An arginine at the end of a helix sits in the middle of this binding site, on a DUF448 domain-containing protein from an Actinomycetes bacterium. The binder is an antibody Fv. All structures and binding effects here are computed, and none has been checked by experiment.

Target sequence: MSQLDSQFPVRSCIGCRKKANPSALIRVVLIDGKLIPDIKGGAPGRGAWLHKKCAEGAISRGAFRFALKLNNKVHDGAIDVSELLEFLKS

Starting Fv: VH: EVQLVESGGGLVKPGGSLRLSCAASGFTSSVIRMHWVRQTPEKRLEWVATIFLTTDSTYFPDSVKGRFTISRDNAKNSLYLQMNSLRAEDTAVYYCARSPNRLSPSGEDGMNVWGQGTTVTVSS VL: DIVMTQTPLSLSVTPGQPASISCKSSQRFLGLYGISYLNWYLQKPGQSPQLLIYYASKRASGVPDRFSGSGSGTDFTLKISRVEAEDVGVYYCMQRETDRLTFGGGTKVEIK

Modelled complex:
Amino acid sequence: MSQLDSQFPVRSCIGCRKKANPSALIRVVLIDGKLIPDIKGGAPGRGAWLHKKCAEGAISRGAFRFALKLNNKVHDGAIDVSELLEFLKS
Amino acid sequence: EVQLVESGGGLVKPGGSLRLSCAASGFTSSVIRMHWVRQTPEKRLEWVATIFLTTDSTYFPDSVKGRFTISRDNAKNSLYLQMNSLRAEDTAVYYCARSPNRLSPSGEDGMNVWGQGTTVTVSS
Amino acid sequence: DIVMTQTPLSLSVTPGQPASISCKSSQRFLGLYGISYLNWYLQKPGQSPQLLIYYASKRASGVPDRFSGSGSGTDFTLKISRVEAEDVGVYYCMQRETDRLTFGGGTKVEIK
């Protein structure tokens, strides 16, 4: 928190690891096994931040499971990315 | 059982064009990436193209960017590599490969299904 | 692009003896979440490549436990604890730390 003109946290993109202003990133949350873009903000739960352009690489490399710490949980179903993918097409 | 079968290889003169096909069988709907990888006469493996099947986003190394395009036909479960402005350095066996769905807790991270390959020879 | 350099270029191994193959990258792997996106492939004579190892150290399905992978950063190793006749072929490492995939130059393993 070193910027005097703004008091919002810098986030790291889970795809490329570069830090960015939250306004340059999208937040994605896991709700009932689905990855949901948190467009309005304030969705409850653990979130992952990323550039929109990094989302395909993040899906490909399994970054959402690692970033949301699902590797340590008994969750044996596949994560549903259908809503995130539809958002990426828009 | 997932199988990939390449076709369309052959002999072509420099500057020519060729279209390779990759037919998938036993393929189930899942979020995956499809790749073309070539093996040169010196037995080097070179990545050539990737398509992300859900968005049709494509990726290429600089050596082929602008000359090669990758596309697919979902109705036919087929992947295509259009190769233009071919050069002698493009001579290789071309493989089609699949990376599995990374959304499952136990999924492998890599190209775990490969076709048999199809041979492309670029020569005068 | 990340250049992957394999050594040695070839190995001639007495059956039952160990083998070790090195793969070095021109750029440090990020180690995101403790994961190195490094694969090892084996191409047996007359066959297509097959996946052996992913995440630098995880064996793919059906791969015997005599194969082990290790490493991080720039240095990665594939070891075969006891080479068998069926292990003959060319071994390749490959990185996917980026969306621009690159392979090592290959290491030919043969039985002497």

HC and LC mark the binder's heavy and light chains, each numbered sequentially rather than by an antibody scheme. The arginine is target R61, initially surrounded by LC Y37, R96 and D99. The HC loops reach target E56, S60 and R65, while LC CDR-L1 covers target R17 and F66. Each mutant is made from the baseline, meaning the best design so far, and compared with it.

R to N at LC position 96, in CDR-L3, is expected to hurt. The arginine hydrogen-bonds to the side chain and backbone of target S60 and lies against target R61 despite their like charges. The mutant cannot be placed reliably on the target, so the cause of the setback is unclear. The baseline keeps arginine.

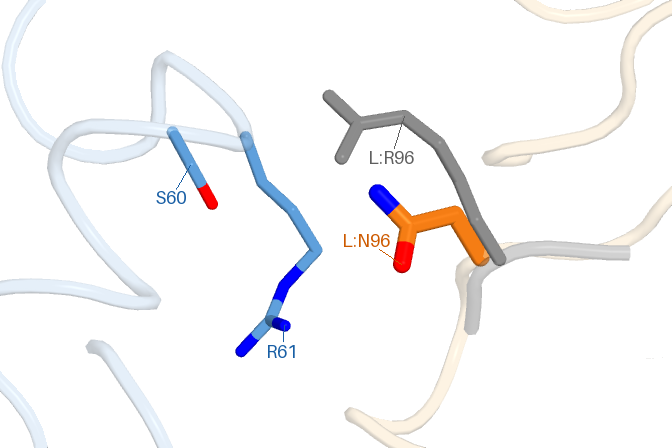
R to N at LC position 96, with the old side chain gray, the new one orange, and target S60 and R61 blue. Dashes in these pictures mark polar contacts in a single prediction; the text follows the consensus of the predictions, so the two can differ.

R to G at HC position 102, in CDR-H3, is expected to help. The arginine rests on target S60, whereas glycine just brushes target I59, S60, G62 and R65. Dropping a bulky cation may let the loop settle against this arginine-rich stretch, although LC Y33 loses touch with target A63. This mutant becomes the baseline.

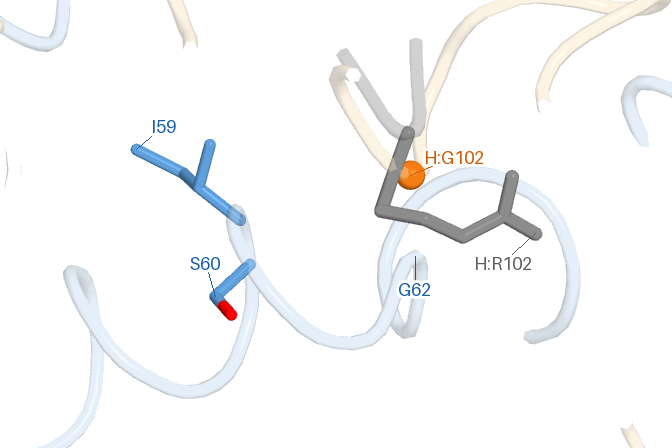
R to G at HC position 102, beside target I59, S60 and G62.

In CDR-H2, F to L at HC position 52 is expected to hurt. Both side chains lie against target E56 and S60, but HC T54 comes off target L85, LC L30 stops packing against target R17, and HC R33 shifts its hydrogen bond from the side chain of target S60 to its backbone. A flat ring may seat the Fv better than a branched leucine.

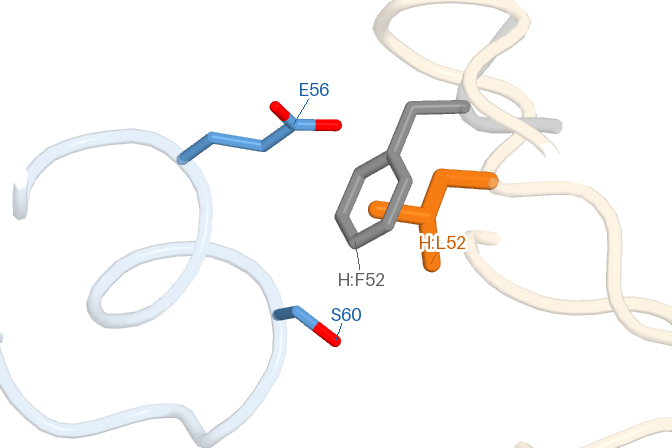
F to L at HC position 52, with target E56 and S60.

D to E at LC position 99, in CDR-L3, is expected to change little. Either acid forms a salt bridge with target R61, which suggests that the pairing tolerates an extra carbon of reach. The baseline keeps aspartate.

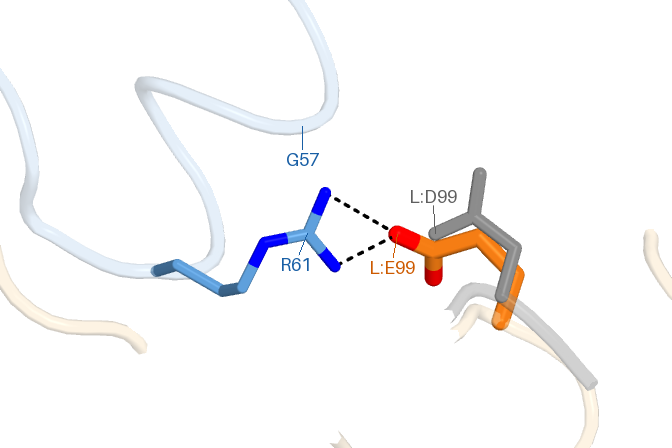
D to E at LC position 99, near target G57 and R61.

S to D at HC position 57, in CDR-H2, is expected to hurt. Serine hydrogen-bonds to target E56, while aspartate presses a negative charge against that same acid. Repulsion probably outweighs the hydrogen bonds gained elsewhere, from the HC G102 backbone to target R65 and from LC Y33 to the backbone of target I14.

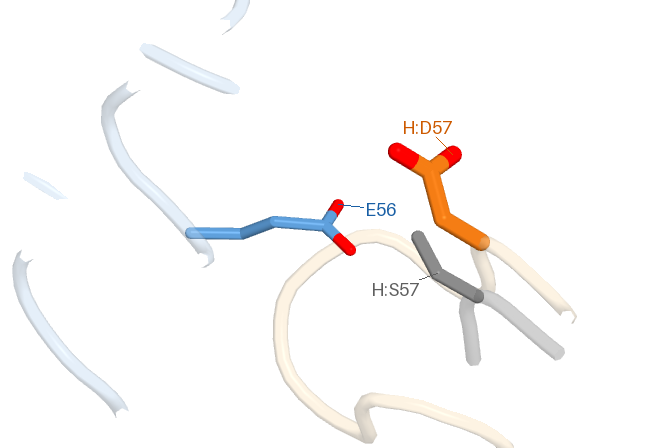
S to D at HC position 57, next to target E56.

Changing Y to L at LC position 33, in CDR-L1, is expected to hurt. Leucine still meets target F66 and A67, and LC L32 even gains contact with target I14, so the contacts alone don't explain the result. A broad aromatic ring may simply cover this hydrophobic patch better.

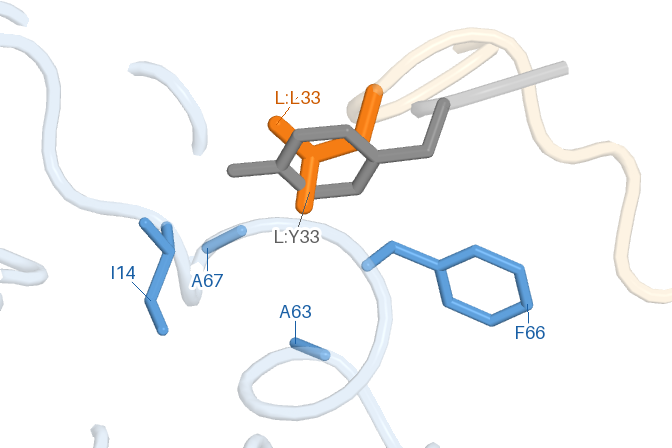
Y to L at LC position 33, with target I14, A63, F66 and A67.

F to Y at HC position 52 is expected to make little difference. Tyrosine stays against target E56 and trades target S60 for G57. Taken with the leucine mutant, this suggests that the ring matters and the hydroxyl adds little. Phenylalanine stays.

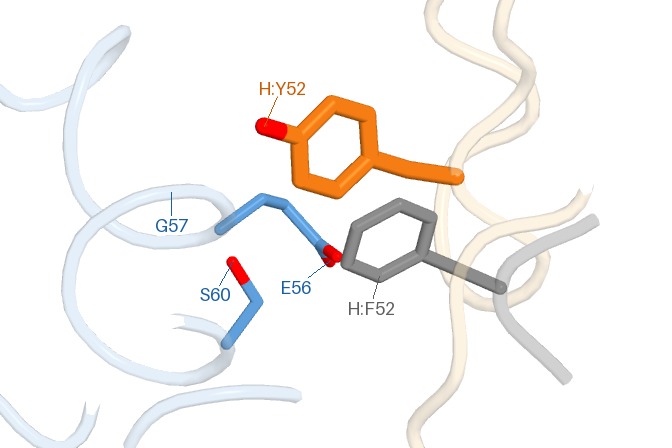
F to Y at HC position 52, beside target E56, G57 and S60.

With L to Y at LC position 32, in CDR-L1, predicted binding holds steady. Both residues lean on target R17, and a new contact between HC P105 and target G77 brings no evident benefit. The larger side chain seems tolerated but unnecessary, and is not kept.

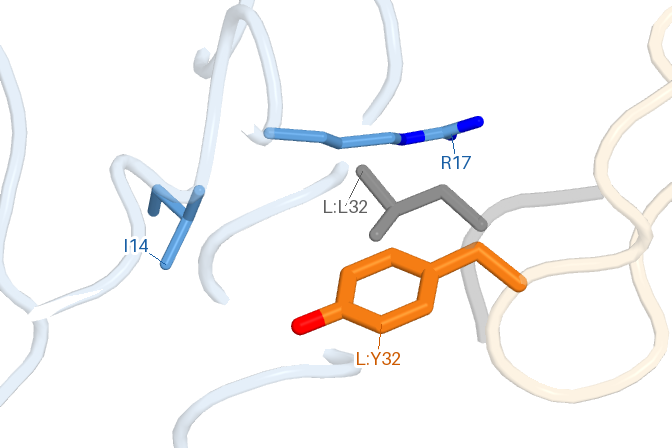
L to Y at LC position 32, near target I14 and R17.

T to Q at LC position 98, in CDR-L3, is expected to leave binding much as it is. Both residues hydrogen-bond to target R61 through their own backbone, which probably explains why swapping the side chain matters so little. Threonine stays.

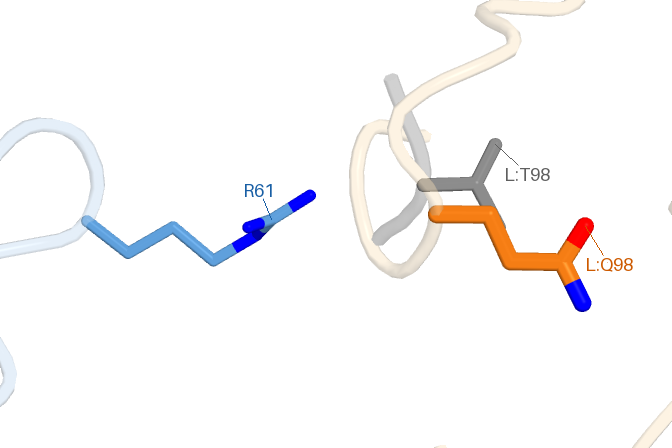
T to Q at LC position 98, beside target R61.

L to Q at LC position 30, in CDR-L1, is expected to neither help nor hurt. Leucine touches target R17 and hydrogen-bonds to it through its own backbone, while glutamine makes no lasting contact. This interaction appears dispensable, though leucine remains in the baseline.

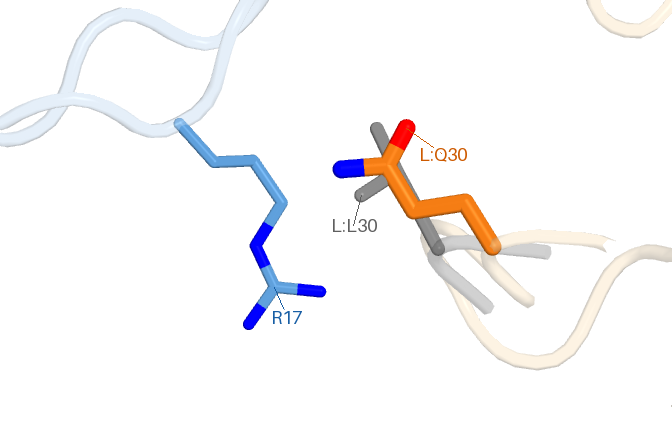
L to Q at LC position 30, with target R17.

Y to R at LC position 37, also in CDR-L1, is expected to hurt badly. Tyrosine lies against target R61 and hydrogen-bonds to its backbone, but the mutant yields no trustworthy arrangement of the complex. An aromatic ring is a good partner for arginine, and replacing it with another positive charge plausibly turns attraction into repulsion.

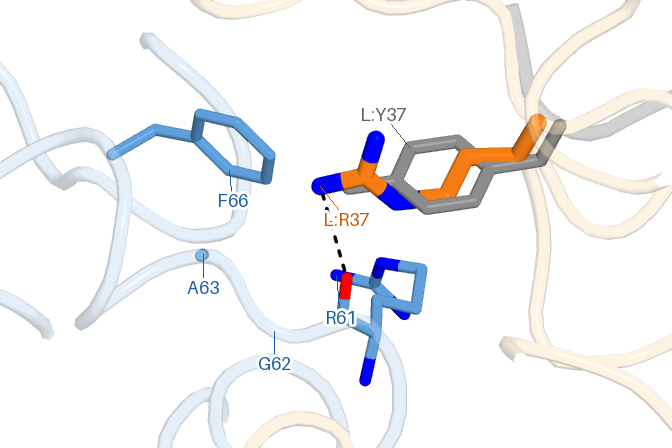
Y to R at LC position 37, with target R61, G62, A63 and F66.

In CDR-H3, N to F at HC position 101 is expected to hurt. Asparagine only grazes target I59, while phenylalanine presses against both target I59 and S60. The added contact doesn't account for the loss, though the ring may crowd a loop that needs to lie close to the helix. The baseline keeps asparagine.

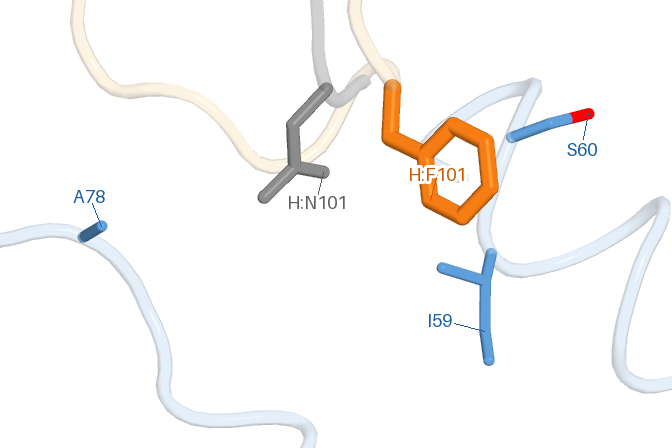
N to F at HC position 101, near target I59, S60 and A78.

R to G at HC position 33, in CDR-H1, is expected to help. Arginine touches target S60 and hydrogen-bonds to it, while glycine has no consistent contact of its own. The gains appear elsewhere: HC I32 settles on target S60, the HC L103 backbone hydrogen-bonds to target R65, and HC P105 reaches target G77. LC Y37 gives up its hydrogen bond to the backbone of target R61, but the charge of LC R96 no longer sits close to that arginine. Removing a long side chain seems to let the Fv reseat itself. This mutant becomes the baseline, with glycine at HC positions 33 and 102.

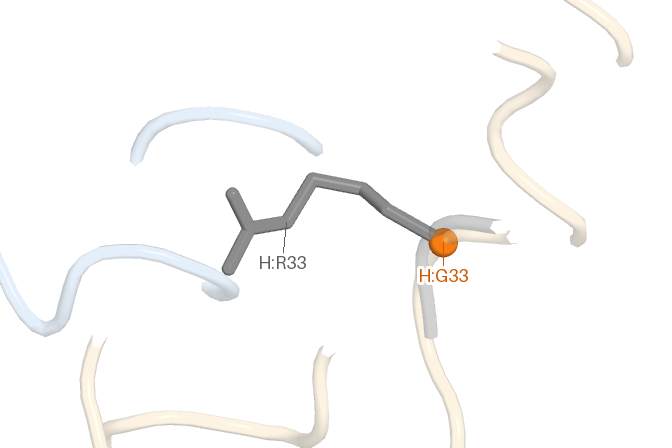
R to G at HC position 33, with the old binder laid onto the new pose and no target residue close enough to draw.

T to R at HC position 55, in CDR-H2, is expected to have little effect. Both residues lie against target E56 and L88 and hydrogen-bond to the glutamate through their own backbone. Arginine loses threonine's side-chain hydrogen bond and forms no salt bridge in its place, despite the nearby acid. The shared contacts seem to suffice, and threonine stays.

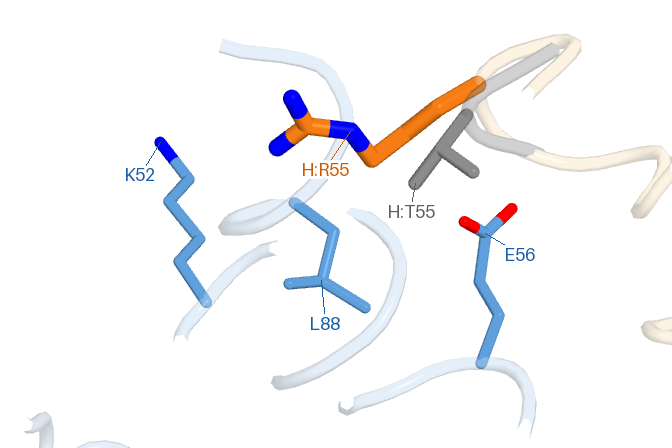
T to R at HC position 55, with target K52, E56 and L88.

With R to L at LC position 96, predicted binding is about the same. The hydrogen bond to target S60 and the packing against target R61 give way to a hydrogen bond from the leucine's backbone to target R61. LC D99 also loses its salt bridge. Arginine therefore looks replaceable in this baseline, though it is retained. The asparagine mutant comes from the starting design, so its different outcome could reflect either the side chain or the surroundings.

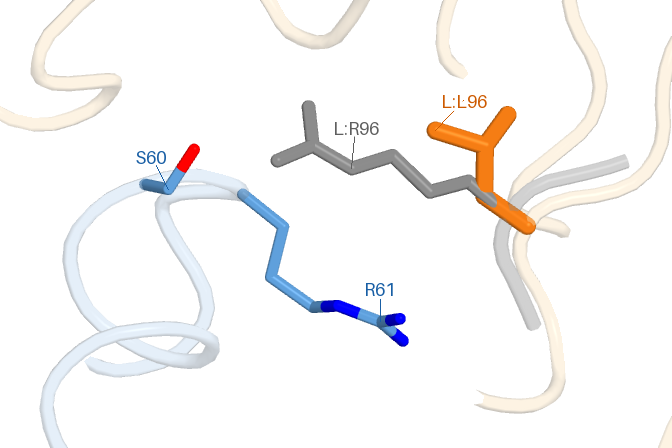
R to L at LC position 96, beside target S60 and R61.

R to D at LC position 96 is expected to be neutral as well. Aspartate rests against target R61 and forms a salt bridge with it, but the bridge from LC D99 disappears, as does the hydrogen bond to target S60. Reversing the charge seems to exchange one acidic partner for another with no net gain, and the edit is not kept.

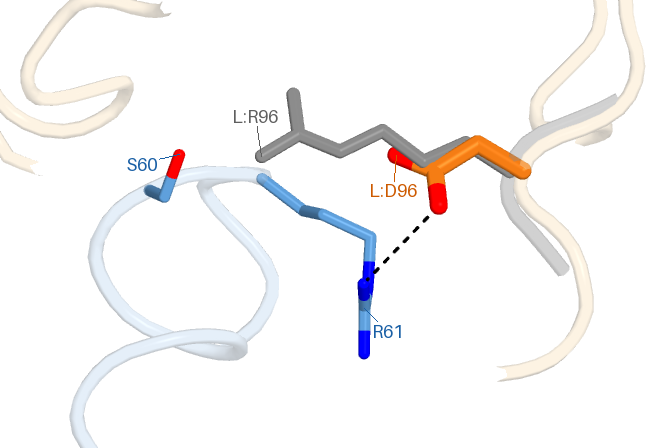
R to D at LC position 96, beside target S60 and R61.

Y to R at LC position 37, now made in the baseline with both glycines, is again expected to hurt badly. Here tyrosine lies against target R17 and R61, and once more the mutant has no dependable placement. The tyrosine's hydrogen bond is already absent from this baseline, so the likelier causes are losing the ring and putting a cation beside two target arginines.

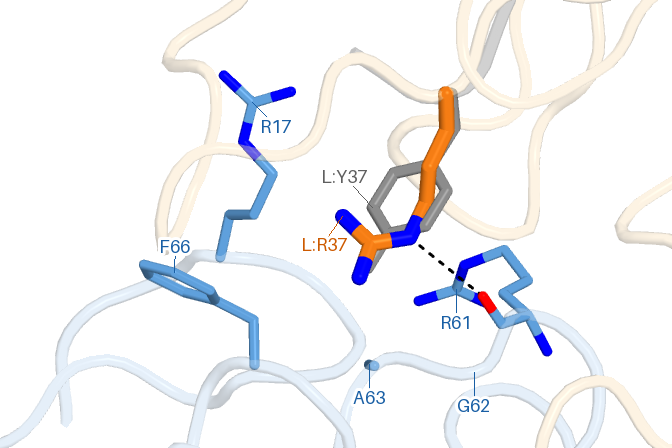
Y to R at LC position 37, with target R17, R61, G62, A63 and F66.

S to T at HC position 57 is expected to help. In this baseline serine no longer holds on to the target, and threonine only skims target K53, while HC D109 comes away from target R61. These contacts don't explain the gain. Threonine may subtly shape CDR-H2 while avoiding the charge that aspartate brings near target E56. This mutant becomes the baseline.

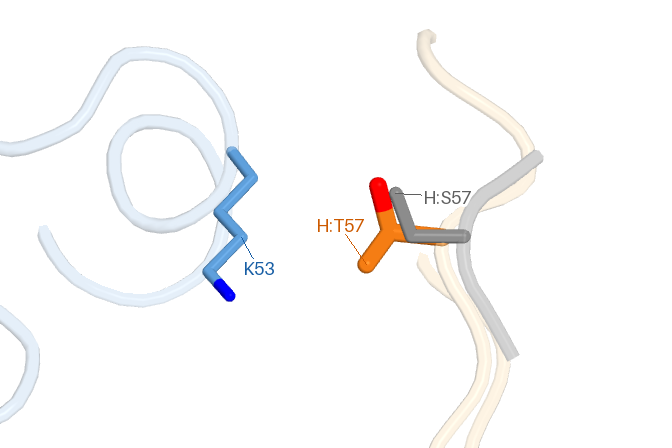
S to T at HC position 57, near target K53.

The best design carries three edits, all in the HC: R to G at position 33, S to T at position 57 and R to G at position 102. It is predicted to bind far better than the starting Fv, although confidence in the modeled interface is only moderate.

Final Fv: VH: EVQLVESGGGLVKPGGSLRLSCAASGFTSSVIGMHWVRQTPEKRLEWVATIFLTTDTTYFPDSVKGRFTISRDNAKNSLYLQMNSLRAEDTAVYYCARSPNGLSPSGEDGMNVWGQGTTVTVSS VL: DIVMTQTPLSLSVTPGQPASISCKSSQRFLGLYGISYLNWYLQKPGQSPQLLIYYASKRASGVPDRFSGSGSGTDFTLKISRVEAEDVGVYYCMQRETDRLTFGGGTKVEIK

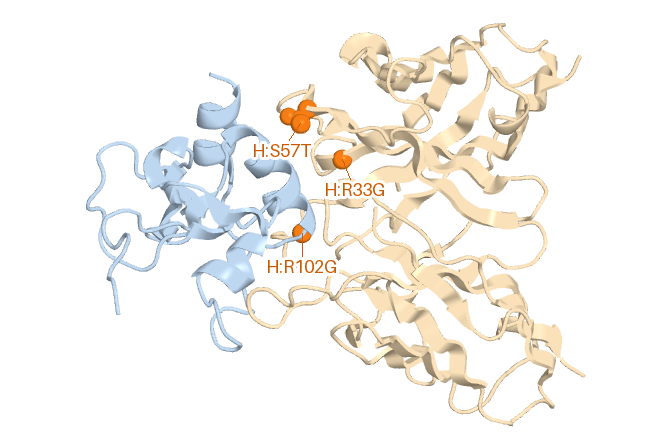
The whole final complex, with the target pale blue, the binder pale orange, and the side chains that differ from the start as orange spheres.

The predictions favor a binder that leaves room around the helix bearing target I59 and S60. Glycine beats arginine at HC positions 33 and 102, and asparagine beats phenylalanine at HC position 101. In the final model, HC G102 forms backbone-to-backbone hydrogen bonds with target I59 and S60, and HC I32 covers the same pair. HC L103 nestles among target I59, G62, F64, R65 and I79. That isoleucine and leucine look central, though no mutant tests either.

Around target E56, the models favor an aromatic ring at HC position 52 and a small, uncharged threonine at HC position 57, with HC T54 and T55 supplying hydrogen bonds. On the LC, they favor tyrosine at position 33 over target F66 and A67, and above all tyrosine at position 37 against target R17 and R61. LC positions 30, 32, 98 and 99 and HC position 55 accept the alternatives tried, while the outcome at LC position 96 is mixed. The changes to avoid, on these predictions, are extra bulk near target S60, leucine in place of the rings at HC position 52 or LC position 33, an acid facing target E56, and especially arginine at LC position 37.